Target, a YcfL family protein from Pasteurellaceae: MIKSLSCIALGLLLTACGSTPAPNLVHSTKPILNMESELAALIDAAAEPDSAWIKNKSAQPVTVSYTFFWYDKNGVTQNADDTAASSPSVTLQQKQRTELELLRPTTESVNYRLYLRLK

Starting binder, a 122-residue nanobody (VHH): QVQLQESGGGLVQAGGSLRLSCAASGTISRIYYMGWYRQAPGKERELVAGIARGLNTKYADSVKGRFTISRDNAKNTVYLQMNSLKPEDTAVYYCAVDDNLVRLSNSSPPYWGQGTQVTVSS

The site centres on a target strand, Thr98 to Leu100, and the loop that continues from Glu101 to Thr107. The nanobody's CDR3 runs along this stretch through backbone hydrogen bonds and reaches across to target Tyr66, Pro88 and Val90. CDR2 meets the loop, and CDR1 lies near target Asp82, Leu103 and Pro105. Numbering is sequential along each chain, not by an antibody scheme.

All structures and binding outcomes here are computational predictions, and none has been measured. Each candidate is built from and compared with the parent, the best design so far. Replacements are always in the binder.

## Candidate 1

The replacements are Gly54Asp, Arg103Leu and Ser105Gly. In the parent, Gly54 makes a backbone hydrogen bond with target Arg104, Arg103 forms a salt bridge with target Glu101, and Ser105 hydrogen-bonds to the backbone at target Glu99 and Glu101.

The set is predicted to impair binding severely, and no reliable pose emerges. Trading a positive charge for a negative one near the target's glutamates may contribute, as may a more flexible CDR3.

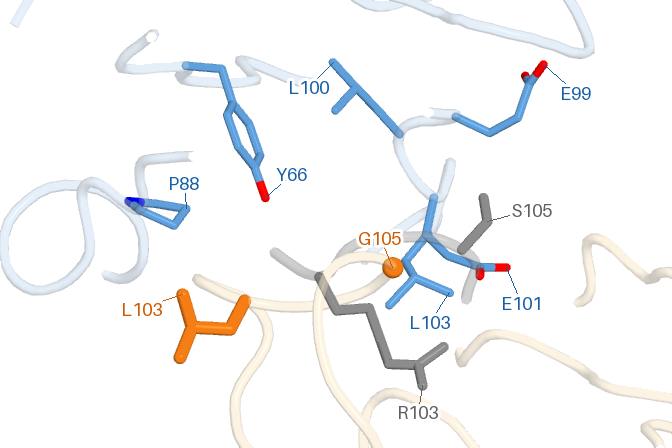
Arg103Leu and Ser105Gly overlaid on the parent's pose near target Glu99, Glu101 and Leu103, with old side chains gray, new ones orange and target residues blue. Each close-up shows one of several predicted models, with close polar atoms joined by dashes; the text follows the consensus of the predictions, so the two can differ.

## Candidate 2

Lys58Ile replaces a CDR2 residue that forms a salt bridge with target Glu101. Leu104Phe enlarges a CDR3 side chain resting against target Tyr66 and Val90.

Predicted binding is greatly impaired. Ile58 only grazes Glu101, while Phe104 extends its contacts to target Ile54, Thr98 and Leu100. Binder Asn56 loses its hydrogen bond to target Arg104. The wider hydrophobic contact apparently cannot offset the lost polar interactions, or the ring itself fits poorly.

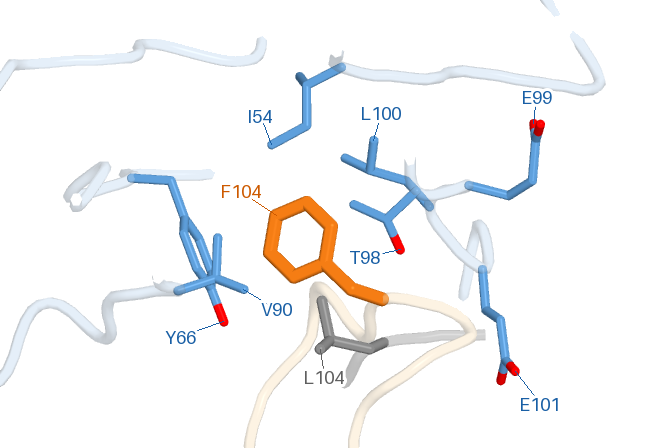
Leu104Phe among target Ile54, Tyr66, Val90, Thr98 and Leu100.

## Candidate 3

This candidate combines Leu55Ser, Lys58Leu and Leu101Asn. Leu55 touches target Thr107, Lys58 pairs with target Glu101, and Leu101 sits among target Asn79, Leu103 and Pro105.

The prediction is a large impairment of binding, with no dependable placement of the nanobody. Removing the positive charge at 58 is again a plausible cause, though both leucines also give way to polar residues.

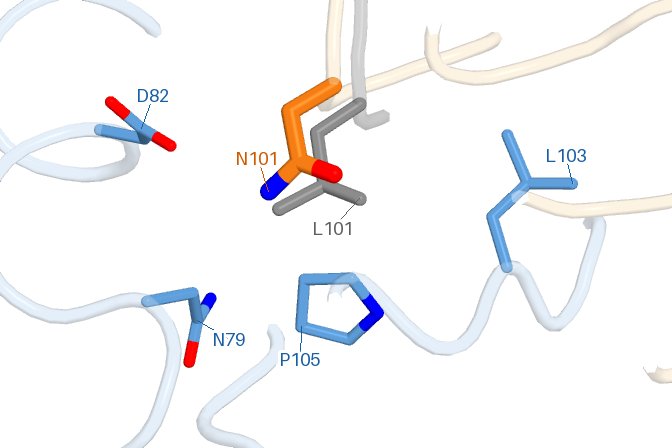
Leu101Asn overlaid on the parent's pose near target Asn79, Leu103 and Pro105.

## Candidate 4

Gly54Tyr puts a ring where CDR2 meets the backbone of target Arg104. Leu101Thr shortens the side chain touching target Asn79, Leu103 and Pro105.

Together they are predicted to impair binding sharply, and the pose is unresolved. Glycine allows close approach and unusual backbone angles, either of which tyrosine could prevent.

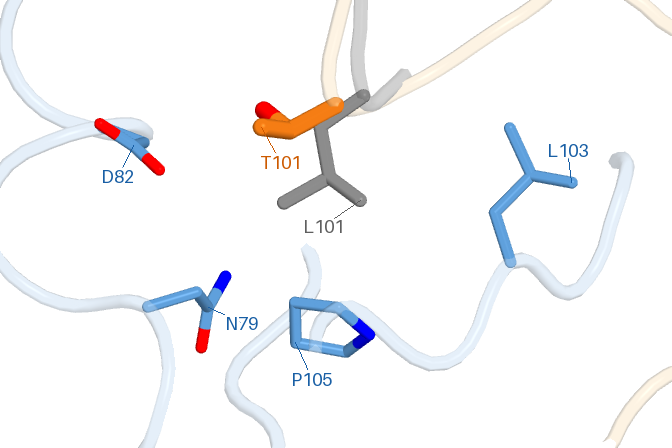
Leu101Thr overlaid on the parent's pose beside target Asn79, Leu103 and Pro105.

## Candidate 5

Gly54Tyr and Leu101Asn, at the same contacts with the target loop, are joined by Val102Leu. Val102 lies against target Tyr66 and Pro88.

Once more, predicted binding is heavily impaired and no trustworthy complex forms. The first two replacements have both appeared in poor candidates, so little can be inferred about leucine at 102.

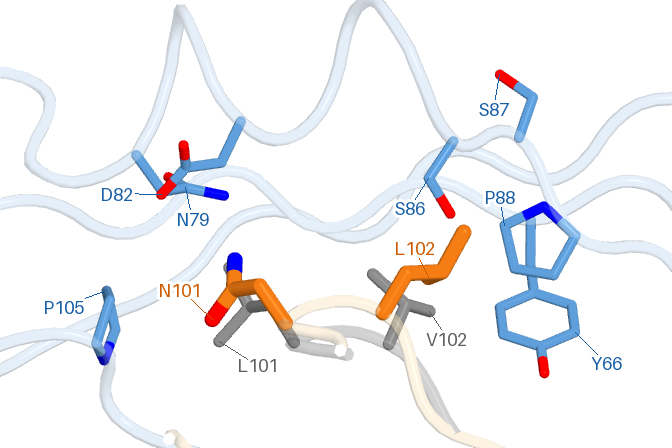
Leu101Asn and Val102Leu overlaid on the parent's pose near target Tyr66, Asn79, Pro88 and Pro105.

## Candidate 6

CDR1 receives Tyr32Phe and Tyr33Glu. Tyr32 hydrogen-bonds to target Asp82 and touches target Pro105, while Tyr33 rests on target Leu103.

The pair is predicted to impair binding greatly. Phe32 stays against Asp82 without the hydrogen bond. Glu33 still touches Leu103 but brings its negative charge close to target Glu101, and binder Asn56 loses its backbone partners. Charge repulsion is a likely contributor.

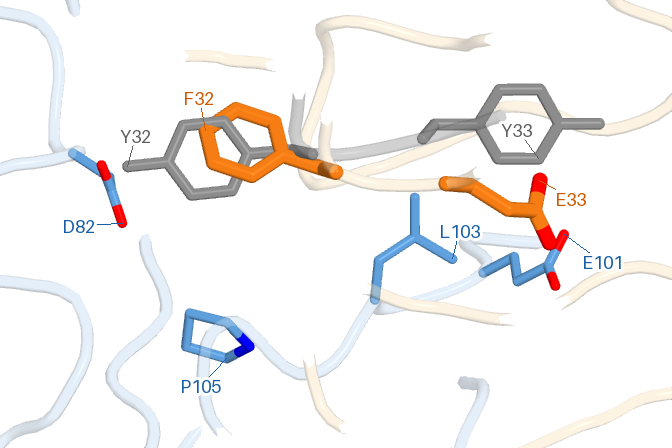
Tyr32Phe and Tyr33Glu with target Asp82, Glu101, Leu103 and Pro105.

## Candidate 7

Here the replacements are Tyr32Ala, Ala52Leu and Gly54Pro. The old residues contact target Asp82 and Pro105, target Leu103, and the target Arg104 backbone, respectively.

A severe impairment of binding is predicted, without a credible pose. Proline restricts the backbone and lacks an amide hydrogen, and leucine may crowd the space that alanine fills. Either could unseat CDR2.

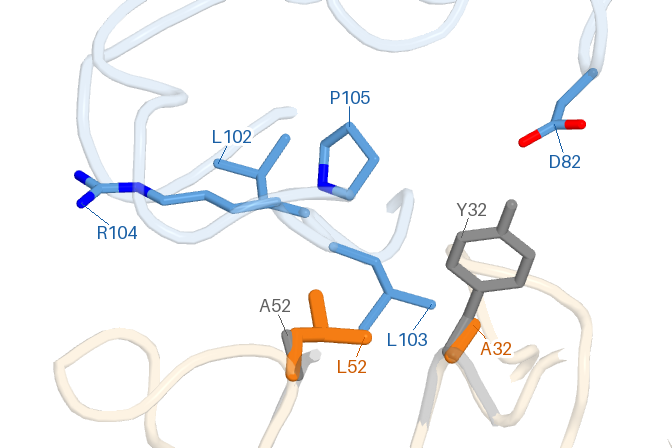
Ala52Leu and Tyr32Ala overlaid on the parent's pose near target Asp82, Leu103 and Pro105.

## Candidate 8

Tyr32Leu and Tyr33Arg replace the rings touching target Asp82, Pro105 and Leu103. Arg53Leu replaces a residue that hydrogen-bonds to the target Pro105 backbone.

This is predicted to impair binding, though less drastically than the earlier sets. Leu32 makes no consistent contact, and Leu53 touches Pro105 without the hydrogen bond. Arg33 forms a salt bridge with target Glu101, but binder Lys58 loses its own, suggesting that the new charge displaces an existing partner.

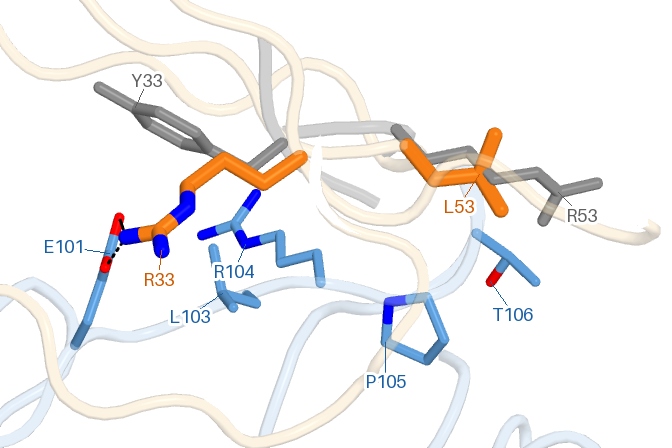
Arg53Leu and Tyr33Arg along target Glu101, Leu103 and Pro105.

## Candidate 9

Lys58Arg changes the salt-bridge partner of target Glu101. Ser105Val replaces the serine that lies against target Glu99 and hydrogen-bonds to the backbone there and at Glu101.

The pair is predicted to improve binding and becomes the new parent. Arg58 forms salt bridges with both Glu99 and Glu101. Val105 keeps the backbone bond to Glu99, gives up the bond to Glu101, and nestles against both residues. Arginine's broad charged group probably suits the paired glutamates, and valine favors strand geometry, but their contributions cannot be separated.

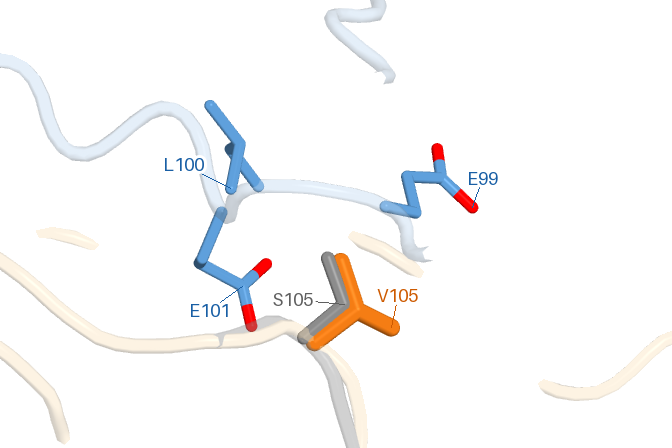
Ser105Val beside target Glu99, Leu100 and Glu101.

## Candidate 10

The new parent receives Arg53Ile and Leu104Asp. Arg53 hydrogen-bonds to the target Pro105 backbone, and Leu104 covers target Tyr66 and Val90.

Binding is predicted to be strongly impaired. Ile53 keeps only nonpolar contact with Pro105, and Asp104 merely brushes target Tyr66 and Glu101. A carboxylate is probably ill suited to a hydrophobic patch bordered by acidic residues.

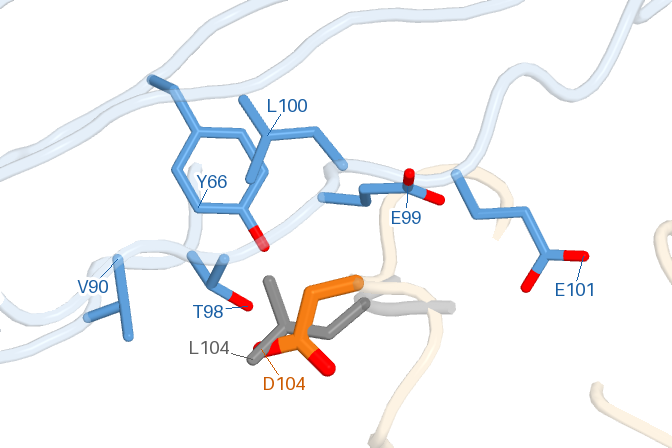
Leu104Asp near target Tyr66, Val90 and Glu101.

## Candidate 11

Tyr33Asn shrinks the side chain on target Leu103. Val105Tyr enlarges the one against target Glu99 and Glu101.

These replacements are predicted to impair binding by a wide margin. Asn33 still reaches Leu103, and Tyr105 keeps the Glu99 backbone bond but loses contact with Glu101. Binder Arg58 no longer pairs with Glu99, perhaps because the new ring crowds it.

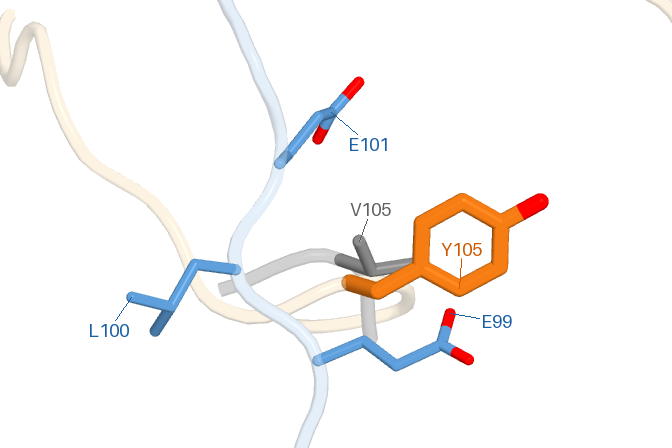
Val105Tyr beside target Glu99, Leu100 and Glu101.

## Candidate 12

Arg58Asn and Val105Thr change both binder residues that face target Glu99 and Glu101, the first through salt bridges and the second through close contact and a backbone bond.

The predicted impairment of binding is large, and the pose shifts. Asn58 scarcely reaches Glu101, and Thr105 holds only Glu99. Since threonine resembles valine in shape, the lost charge at 58 seems the likelier cause.

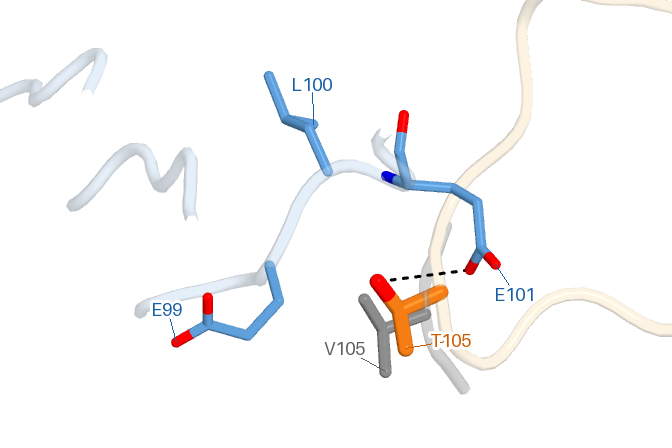
Val105Thr next to target Glu99, Leu100 and Glu101.

## Candidate 13

Tyr32Trp, Gly54Thr and Leu101Tyr all add bulk. In this parent, Tyr32 touches target Pro105, Gly54 bonds to the target Arg104 backbone, and Leu101 contacts target Asn79, Leu103 and Pro105.

Predicted binding is badly impaired, with the nanobody displaced. Trp32 now meets target Glu99, Thr54 hydrogen-bonds to target Tyr66, and Tyr101 pairs with the target Leu102 backbone. Binder Tyr33 and Ala52 leave target Leu103. The original arrangement probably cannot accommodate all the added volume.

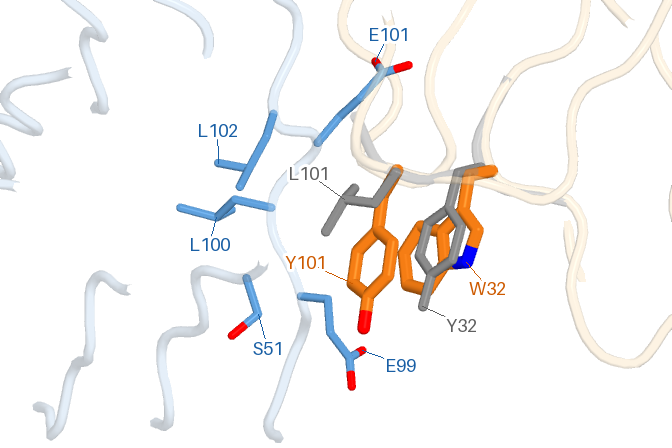
Leu101Tyr and Tyr32Trp near target Glu99, Glu101 and Leu102, with the parent overlaid on the new pose.

## Candidate 14

This set is Tyr32Phe, Ala52Gly and Gly54Asp, at residues that contact target Pro105, Leu103 and Arg104, respectively.

It is predicted to impair binding greatly, and the pose moves. Phe32 touches target Asp82 and Pro105, but Gly52 has no lasting contact. Asp54 lies against target Arg104 and Thr107 without the backbone bond, and binder Arg53 and Leu55 lose their contacts. CDR2 appears to depend on its close backbone fit, for which an acid beside Arg104 does not compensate.

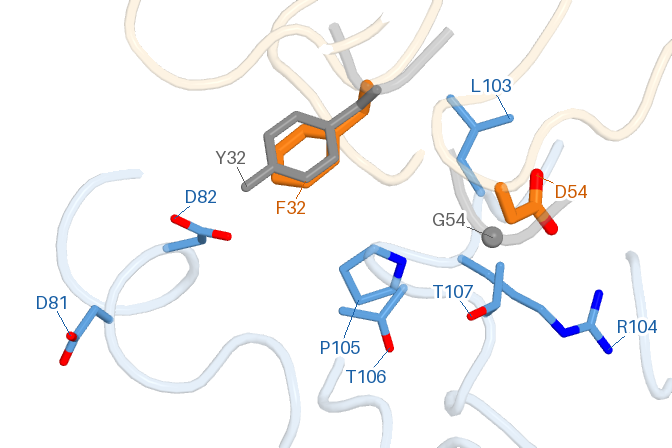
Tyr32Phe and Gly54Asp with target Asp82, Arg104, Pro105 and Thr107.

## Candidate 15

Tyr33Arg and Ala52Ser make two contacts with target Leu103 more polar.

The result is a predicted impairment of binding, clear but not drastic. Both new residues leave Leu103 and only skim target Glu101, while binder Arg58 loses its salt bridges. Leu103 probably prefers nonpolar neighbours, and arginine at 33 again seems to interfere with position 58.

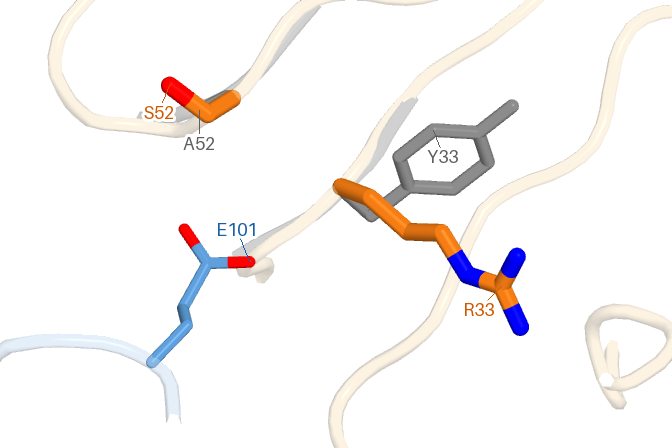
Tyr33Arg and Ala52Ser near target Glu101, with the parent overlaid on the new pose.

## Candidate 16

Tyr32Phe, at the contact with target Pro105, comes with Ala52Ile and Gly54Tyr, which enlarge the residues facing target Leu103 and Arg104.

Binding is predicted to be severely impaired, and the nanobody docks differently. Phe32 lands on target Glu99, Ile52 on target Glu101, and Tyr54 on target Gln96. Large side chains in this part of CDR2 likely block its usual approach.

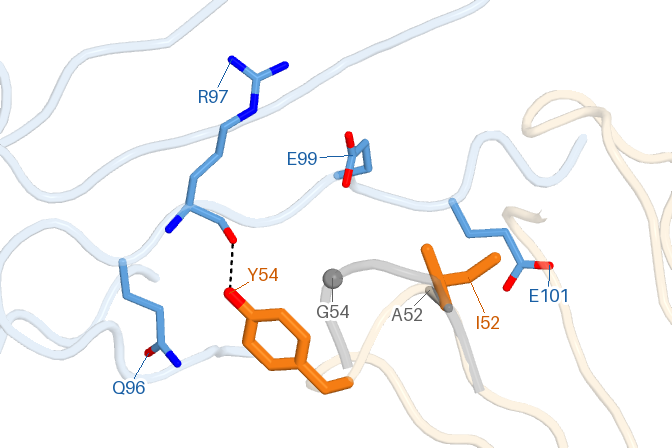
Gly54Tyr and Ala52Ile near target Gln96, Glu99 and Glu101, with the parent overlaid on the new pose.

## Candidate 17

The replacements are Tyr33Arg, Leu101Val and Arg103Ile. All three old residues touch target Leu103. Leu101 also meets target Asn79 and Pro105, and Arg103 holds target Glu101 by a salt bridge and a backbone bond.

The combination is predicted to impair binding sharply. Ile103 retains the backbone bond without the salt bridge, Arg33 pairs with Glu101, and Val101 makes only faint contact. Binder Tyr32 and Arg53 lose target Pro105. A charge at 33 seems a poor substitute for one at 103.

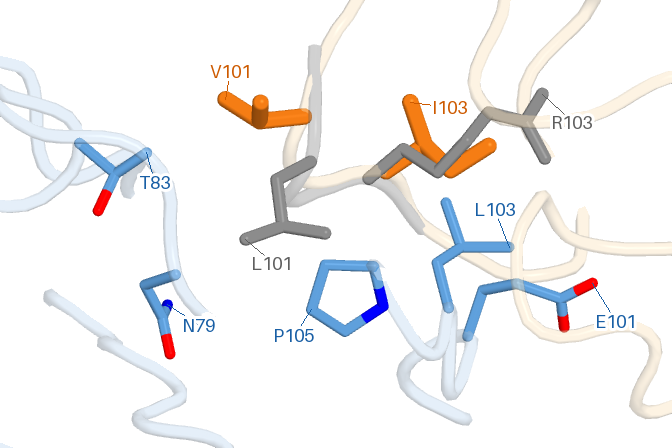
Arg103Ile and Leu101Val near target Asn79, Glu101, Leu103 and Pro105.

## Candidate 18

Tyr32Asn, Arg53Tyr and Leu101Pro each replace a residue touching target Pro105. Arg53 also hydrogen-bonds to its backbone, and Leu101 contacts target Asn79 and Leu103.

The set is predicted to improve binding and is carried forward. All three new residues make only light contact: Asn32 with target Leu103, Tyr53 with target Arg104, Pro105 and Thr107, and Pro101 with target Thr83 and Leu103. Binder Arg30 now hydrogen-bonds to the Pro105 backbone. Proline may stiffen CDR3 in a useful shape, but the contacts do not fully explain the gain, and no single replacement can be credited.

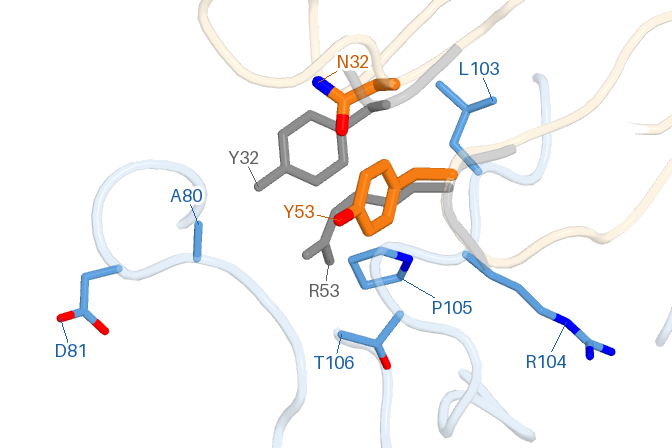
Arg53Tyr and Tyr32Asn around target Leu103, Arg104 and Pro105.

## The resulting design

Candidate 18 is the best design overall, with a confidently modelled interface and better predicted binding than the start. It carries Lys58Arg and Ser105Val from candidate 9, plus Tyr32Asn, Arg53Tyr and Leu101Pro.

Final sequence: QVQLQESGGGLVQAGGSLRLSCAASGTISRINYMGWYRQAPGKERELVAGIAYGLNTRYADSVKGRFTISRDNAKNTVYLQMNSLKPEDTAVYYCAVDDNPVRLVNSSPPYWGQGTQVTVSS

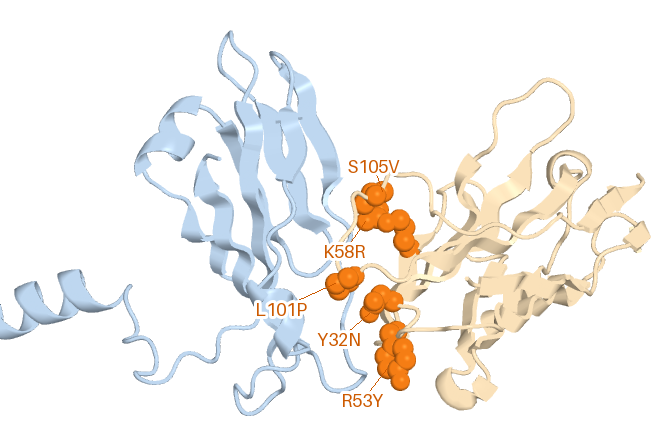
The whole final complex, with the target pale blue, the binder pale orange and the side chains that differ from the start as orange spheres.

## What this target wants

Replacements always came in groups, so each positional preference is an inference. The predictions favor positive charge facing target Glu99 and Glu101, supplied by binder Arg58 and Arg103. They also favor CDR3 backbone pairing through 103 and 105, with compact valine at 105, and aliphatic Val102 and Leu104 over target Tyr66, Pro88 and Val90.

Along the target loop, the favored binder keeps Tyr33 and small Ala52 against Leu103, Gly54 and Asn56 hydrogen-bonded to the backbone, and Leu55 on Thr107. The backbone of target Pro105 can be held by binder Arg30 in place of Arg53. Binder positions 32, 53 and 101 need little direct contact, at least as the combination of asparagine, tyrosine and proline.

The predictions argue against replacing binder Gly54, adding bulk at 52 or 105, neutralizing 58 or 103, and putting an acid at 33 or 104. Extra contacts, whether from arginine at 33 or phenylalanine at 104, bring no predicted benefit in candidates that also lose established salt bridges.